# Shaping a minibinder for a Meiothermus SnoaL-like domain protein

Target, a SnoaL-like domain protein from Meiothermus: MPTHTELFQKYLHHYAQKDLEAIAAMLAEEVHLRDWNISVRGKAEALRETARNFAEADSLEIRVLELYESANAVAAEVHIIVNDTIELYGVDVVAFDAQGQITAIRSYKGRGD

Starting minibinder, 72 residues: EEEMSEEEEEEEEERLLRELMAVLEEMREENGGEKGPSESFKEMSIELIIALGTPEGRAKVREFIAEYRASQ

This is the structural model for those sequences.
């Protein structure tokens, strides 16, 4: 079984590629997706919010600055570049169940540096 | 026209999501799935998944699924 760090990196790769089918395969049915604007529960709602983000972005680049792994979750400091101009600095936390499916994605936005 | 409760809409979205994802996976395999999805395929997937959030969009997704299945 892949490590949680490997699964986290895989999720970020699919996100940057806007690959919704690949992301869907990683989500548990009862996933919780929250950020500073929304909090939704359920795979359908989570994919819909993700799809909206993809529709609004021409390009996405996600860089992991630091990564911290626990028994059932990964937290990473991230630098996200949208459309080559908008830069976000924050923390993404992704939690996993025993089967390695994502049960939560929690994003926290920083001051922008 | 008939309106669904919030709970009924959520259940319908989940059912349609599972069917839609199965169809998209089959289409991806037919379109050379080993190479990864094309940009147009990803745009279609985005539009279809967004559509699940409204009754009108769900009707369009049902039609899409039905048309694909009939062509098999």
């Amino acid at each position: 079984m892949p490590t949680h760090t490997e699964l986290f990196q895989k999720y970020l790769h699919h996100y940057a590629q806007k690959d919704l089918e690949a992301i869907a395969a990683m989500l548990a049915e009862e996933v919780h997706l929250r950020d500073w604007n929304i909090s939704v529960r359920g795979k359908a709602e989570a994919l819909r919010e993700t799809a909206r983000n993809f529709a609004e972005a021409d390009s996405l680049e996600i860089r992991v600055l630091e990564l911290y792994e626990s028994a059932n979750a990964v937290a990473a400091e991230v630098h996200i570049i949208v459309n080559d101009t908008i830069e976000l600095y924050g923390v993404d936390v992704v939690a996993f169940d025993a089967q390695g499916q994502i049960t939560a994605i929690r994003s926290y936005k920083g001051r922008g540096d | 026209e008939e309106e669904m409760s919030e709970e009924e809409e959520e259940e319908e979205e989940e059912r349609l999501l599972r069917e839609l994802m199965a169809v998209l996976e089959e289409m991806r395999e037919e379109n050379g799935g080993e190479k990864g999805p094309s940009e147009s395929f990803k745009e279609m997937s985005i539009e279809l998944i967004i559509a699940l959030g409204t009754p009108e969009g769900r009707a369009k997704v049902r039609e899409f699924i039905a048309e694909y299945r009939a062509s098999q």

The site is mostly helical. The target's Leu20, Ala24, Ala44, Leu47, Ala51 and Phe54 offer a nonpolar surface, bordered by acidic Asp19, Glu21 and Glu45 and basic Lys18, Arg48 and Arg52. The binder meets it with two helices and their connecting loop.

None of these binders was made or assayed; all structures and binding effects are computed. Each mutant is compared with the baseline, the best design up to that point. Replacements come in groups, so explanations involving any single one are inferences.

## The nonpolar surface and its acidic edge

Would E13K/L17A/I50T be a predicted gain or loss for binding?

Result: A large loss, with no reliable bound arrangement. In the baseline, binder Glu13 pairs with target Arg48, while binder Leu17 and Ile50 cover target Ala44, Leu47, Ala51 and Arg52. Reversing the charge while shrinking both nonpolar side chains probably removes too much support.

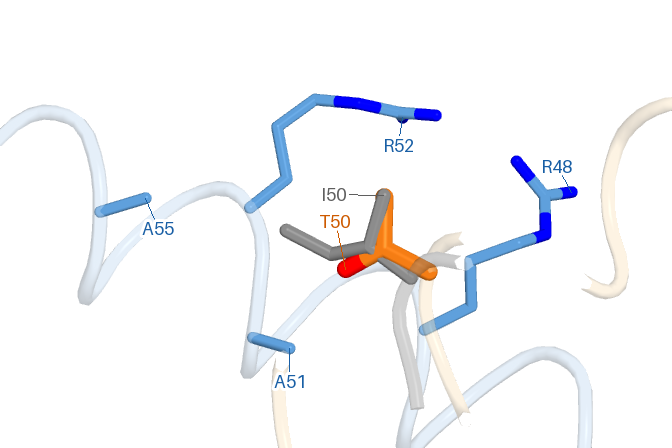
Binder I50T, with the old side chain gray and the new one orange, beside target Arg48, Ala51, Arg52 and Ala55 in blue. These views use one predicted model apiece and draw its polar contacts as dashes; the text follows the consensus of the predictions, so the two can differ.

Does L24N/P37W lose or gain predicted affinity?

Result: It loses a great deal. Binder Leu24 and Pro37 originally rest against target Glu21 and Asp19, respectively, but the mutant cannot be placed with confidence. Asparagine suits helices less well than leucine, and tryptophan may distort the loop.

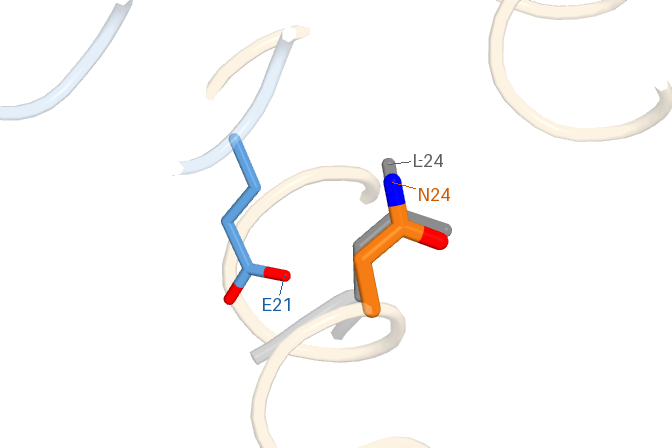
Binder L24N beside target Glu21.

Is R18W/M21H positive, negative or null for computed affinity?

Result: Strongly negative, most likely. Binder Arg18 only grazes target Glu29, and its tryptophan replacement finds no lasting partner. Binder His21 hydrogen-bonds to target Glu21 in place of methionine's packing, but binder Ser45 loses its bond to that glutamate, and binder Ile46 leaves target Leu20. The new bond seems to come at the expense of existing contacts.

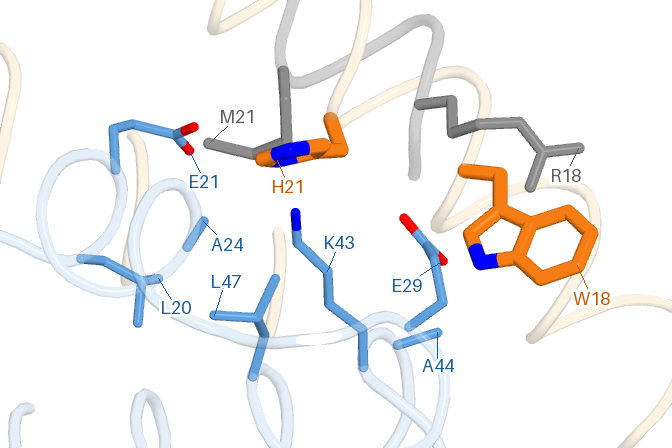
Binder M21H and R18W with target Leu20, Glu21, Ala24 and Glu29.

What is the predicted verdict on E10Y/I50W for binding?

Result: Very unfavourable; no dependable complex emerges. Replacing binder Glu10 removes a negative charge near target Glu45, which might help by itself. However, tryptophan may be too bulky for the place binder Ile50 occupies against target Ala51 and Arg52.

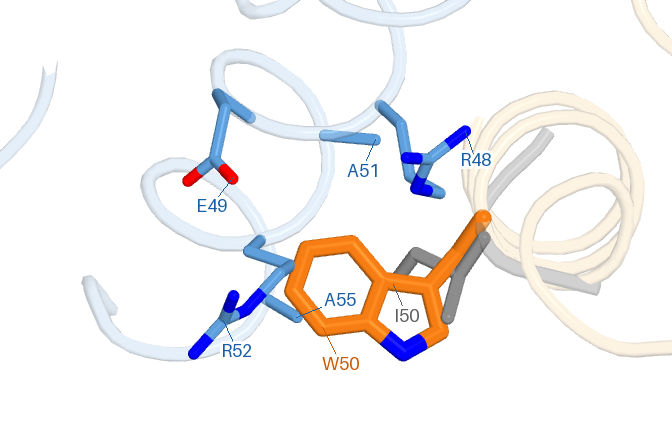
Binder I50W, overlaid on the baseline's pose, near target Arg48, Ala51 and Arg52.

Does P37N/I46Y sacrifice modelled binding strength?

Result: Yes, strength is sacrificed. Binder Asn37 drops proline's contact with target Asp19. Binder Tyr46 hydrogen-bonds to the backbone of target Lys18 and keeps target Phe54 and Ala55, but gives up Leu20 and Ala51. Target Glu21 also loses binder Phe41 and Ser45 while gaining binder Glu25, suggesting a shifted fit.

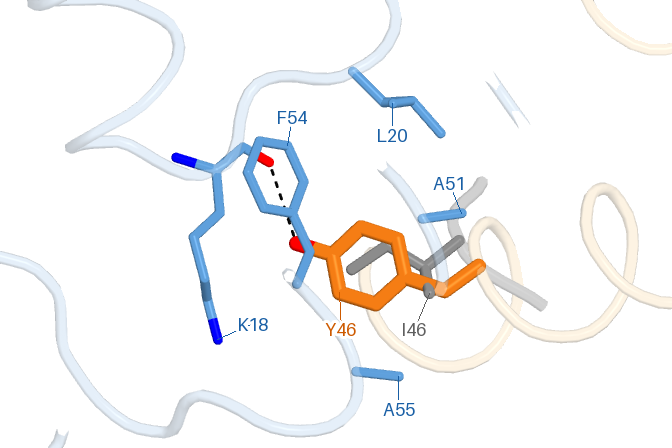
Binder I46Y among target Lys18, Leu20, Ala51, Phe54 and Ala55.

Would L24H/I50F be a gain or a loss for computed binding?

Result: A large loss, leaving the binder's placement uncertain. Rings replace binder Leu24, beside target Glu21, and binder Ile50, beside target Ala51 and Arg52. As with tryptophan, an aromatic at binder position 50 may fit poorly, although the histidine could also be responsible.

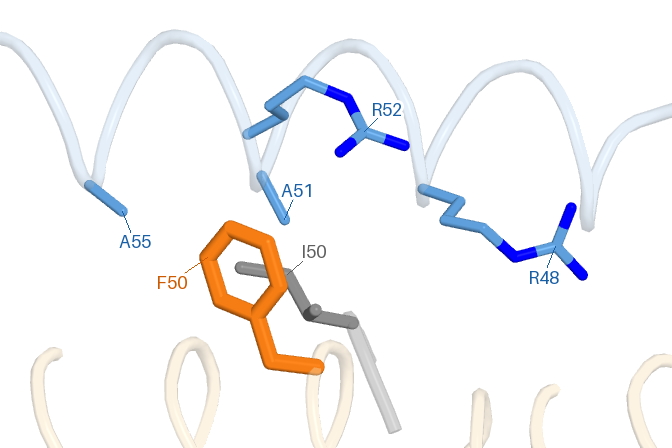
Binder I50F near target Arg48, Ala51, Arg52 and Ala55.

Is S45T/I46Q expected to lose or gain affinity?

Result: It gains affinity in the prediction and becomes the baseline. Binder Thr45 exchanges serine's hydrogen bond with target Glu21 for packing against target Leu20, plausibly through its extra methyl group. Of isoleucine's partners, binder Gln46 keeps only target Phe54.

Elsewhere, binder Arg28 gains a salt bridge to target Glu21, and binder Glu13 and Met21 reach target Ala44 and Ala24, respectively. These additions apparently outweigh packing lost by binder Leu24, Phe41 and Ile49.

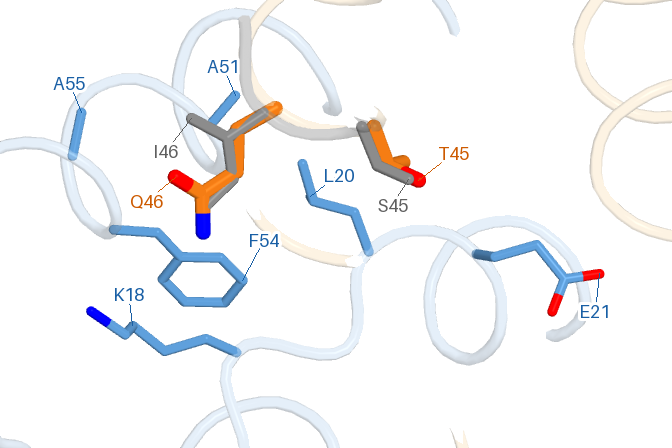
Binder I46Q and S45T with target Leu20, Glu21, Ala51 and Phe54.

## Around target Leu47 and the flanking salt bridges

Does L17D/M21I/G53E rate as positive, negative or null for predicted affinity?

Result: Heavily negative, most likely. Binder Asp17 and Glu53 form salt bridges to target Arg48 and Arg52, and binder Ile21 takes over Leu17's contacts with target Lys43, Ala44 and Leu47. Yet target Arg48 and Glu21 lose their bridges to binder Glu13 and Arg28. New charge pairs apparently cannot make up for disrupting the established fit.

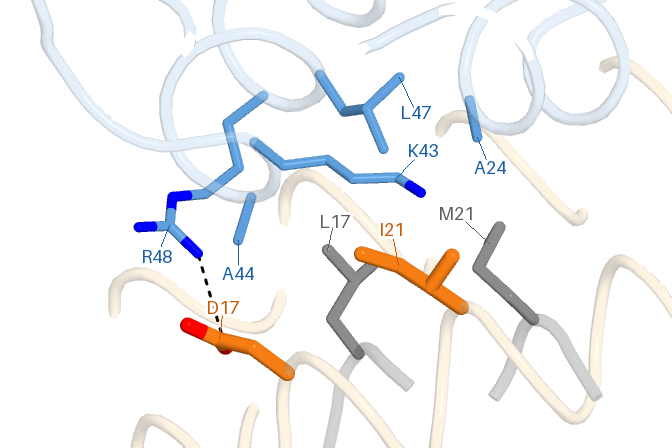
Binder L17D and M21I with target Ala24, Lys43, Ala44, Leu47 and Arg48.

What verdict does M21F/E25F/P37A receive for modelled binding?

Result: Unfavourable; it falls sharply. Binder Phe21 keeps methionine's contact with target Ala24 and adds target Glu21 and Leu47. Binder Phe25 replaces a repulsive charge near target Glu21 with packing and a backbone hydrogen bond, while binder Ala37 lets go of target Asp19. These mostly added contacts do not explain the decline; losing proline's rigidity might contribute.

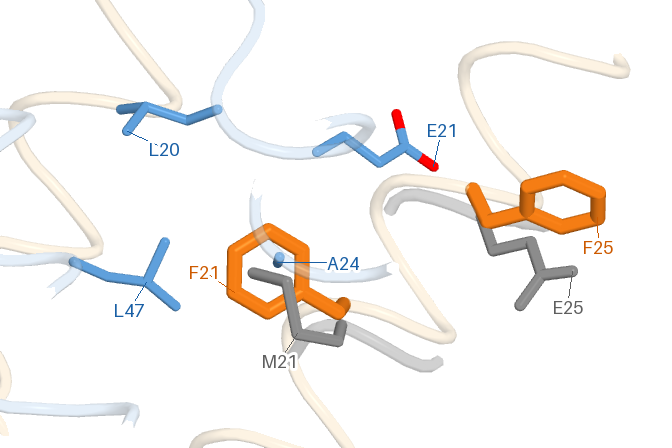
Binder M21F and E25F beside target Leu20, Glu21, Ala24 and Leu47.

Does P37H/I49Q sacrifice predicted binding strength?

Result: Yes, severely, and no convincing bound position remains. Binder Ile49 normally lies against target Leu20, Leu47 and Arg48, where a polar amide is probably a poor substitute. The mutant also removes binder Pro37 from beside target Asp19.

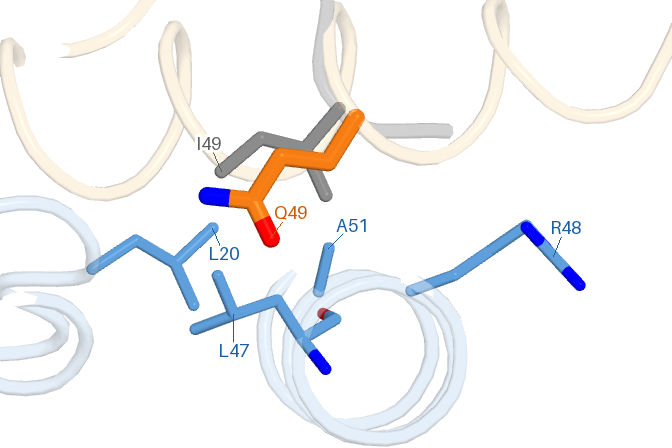
Binder I49Q, overlaid on the baseline's pose, among target Leu20, Leu47, Arg48 and Ala51.

Would E13Y/L17Q/R28N be an expected gain or loss for binding?

Result: A large loss, without a trustworthy complex. The baseline's Glu13 bridges to target Arg48, and its Arg28 to target Asp19 and Glu21; neutral replacements cannot form those charge pairs. Binder Gln17 also puts a polar group where leucine covers target Ala44 and Leu47.

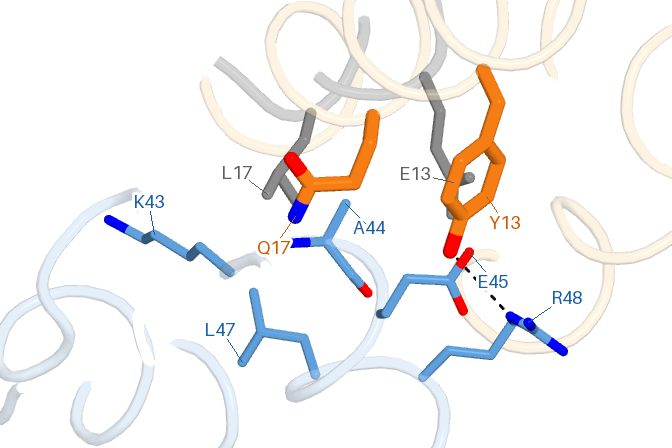
Binder E13Y and L17Q near target Lys43, Ala44, Glu45, Leu47 and Arg48.

Does M21L/E25R lose or gain computed affinity?

Result: It gains, and both replacements join the baseline. Binder Leu21 preserves methionine's contact with target Ala24. Binder Arg25 only brushes target Glu21, but puts a positive charge where a negative one sits in the previous baseline. Relief of that repulsion is a plausible explanation.

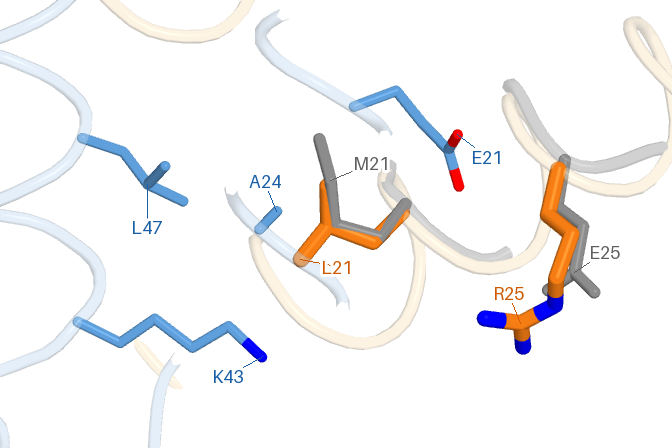
Binder M21L and E25R with target Glu21, Ala24, Lys43 and Leu47.

Is R28G/L52R positive, negative or null for predicted affinity?

Result: Very negative, most likely, and how the binder would sit is unclear. Glycine removes binder Arg28's bridges to target Asp19 and Glu21 and may loosen the helix. Binder Leu52 lightly touches target Arg48, so arginine there could add repulsion.

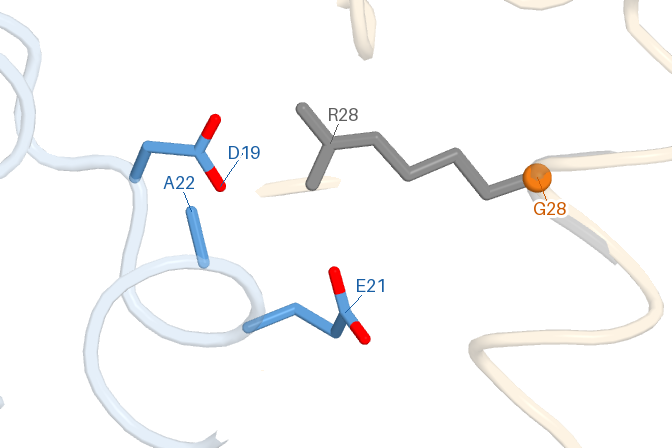
Binder R28G, overlaid on the baseline's pose, near target Asp19, Glu21 and Ala22.

## Along the target helix from Lys43 to Ala55

What is the computed verdict on E13D/L52V for binding?

Result: Unfavourable; it goes down. Binder Asp13 keeps the bridge to target Arg48 and stays near target Glu45, but lacks glutamate's packing against target Ala44. Binder Val52, like leucine, scarcely reaches target Arg48. Shorter reach or the weaker helix preference of both replacements could matter.

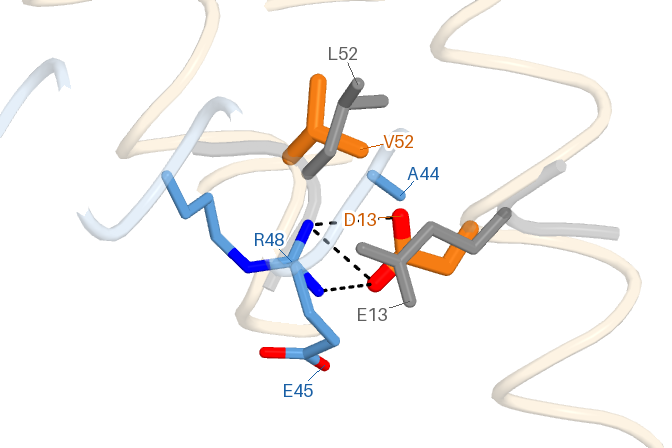
Binder E13D and L52V with target Ala44, Glu45 and Arg48.

Does L17F/I50V/G53A sacrifice expected binding strength?

Result: Yes, it does. Binder Phe17 keeps leucine's partners, and binder Ala53, like glycine, remains marginal. Binder Val50 barely reaches target Ala51, which isoleucine covers, while binder Glu13 loses touch with target Ala44 and is no longer near target Glu45. Thinner packing may account for the decline.

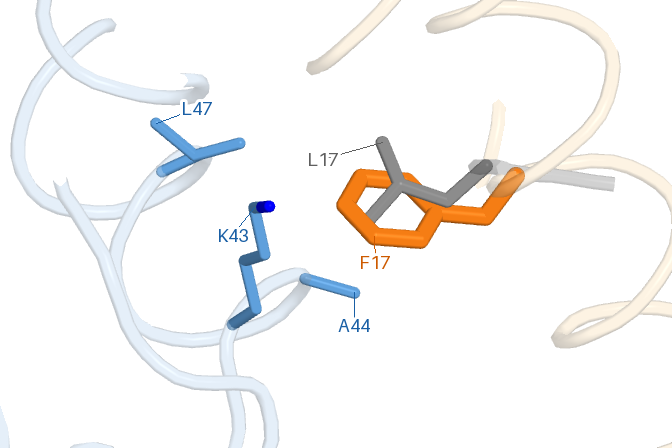
Binder L17F beside target Lys43, Ala44 and Leu47.

Would R18Y/R25S/Q46R be a gain or a loss for predicted binding?

Result: Neither one, so the baseline stays. Binder positions 18 and 25 make only glancing contacts before and after. Binder Arg46 lies against target Ala51 and Phe54, as glutamine does in this baseline, but approaches the positive target Lys18. Binder Glu13 meanwhile escapes target Glu45, so the charge effects may cancel.

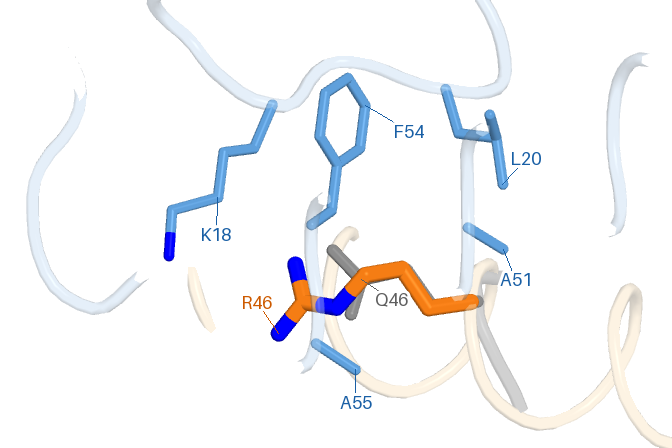
Binder Q46R among target Lys18, Leu20, Ala51, Phe54 and Ala55.

Does E10K/M27I/I50L lose or gain modelled affinity?

Result: It gains, and all three replacements are kept. Binder Glu10 has no stable partner in the baseline, whereas Lys10 hydrogen-bonds to the backbone of target Arg41. Binder Leu50 keeps target Ala51 and adds target Arg52, while binder position 27 stays out of steady contact. Binder Phe41 and Thr45 also settle against target Glu21, and binder Glu13 is no longer close to target Glu45. Several of these changes may share the credit.

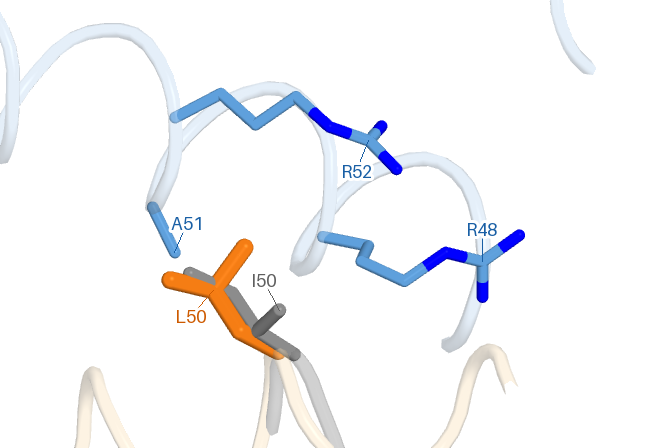
Binder I50L beside target Arg48, Ala51 and Arg52.

## The whole interface

The best design carries E10K/M21L/E25R/M27I/S45T/I46Q/I50L. It is predicted to bind far better than the start, with a confidently modelled interface.

Its sequence: EEEMSEEEEKEEEERLLRELLAVLREIREENGGEKGPSESFKEMTQELILALGTPEGRAKVREFIAEYRASQ

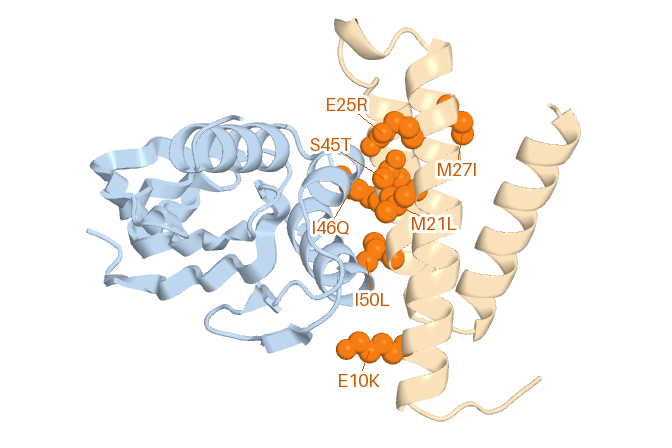
The final complex, with the target pale blue, the binder pale orange and side chains that differ from the start as orange spheres.

The predictions favour medium-sized aliphatic side chains at the centre: binder Leu17 against target Ala44 and Leu47, binder Leu21 against target Ala24, binder Ile49 against target Leu20 and Leu47, and binder Leu50 against target Ala51 and Arg52. Beside them, binder Thr45 and Gln46 suit target Leu20 and Phe54 when introduced together.

Around that centre, they favour complementary charges. Binder Glu13 pairs with target Arg48, binder Arg28 with target Asp19 and Glu21, and, in the final model, binder Arg25 and Arg18 with target Glu21 and Glu29, respectively. Those last two arginines appear more replaceable. Binder Lys10 and Lys42 hydrogen-bond to the target backbone, while binder Pro37 rests against target Asp19.

The predictions argue against aromatic or smaller side chains at binder position 50, rings at 17 or 21, polar groups at 17 or 49, and replacing binder Glu13, Arg28 or Pro37, although each warning comes from combined replacements. They favour keeping the central packing and its flanking salt bridges over adding contacts that displace them.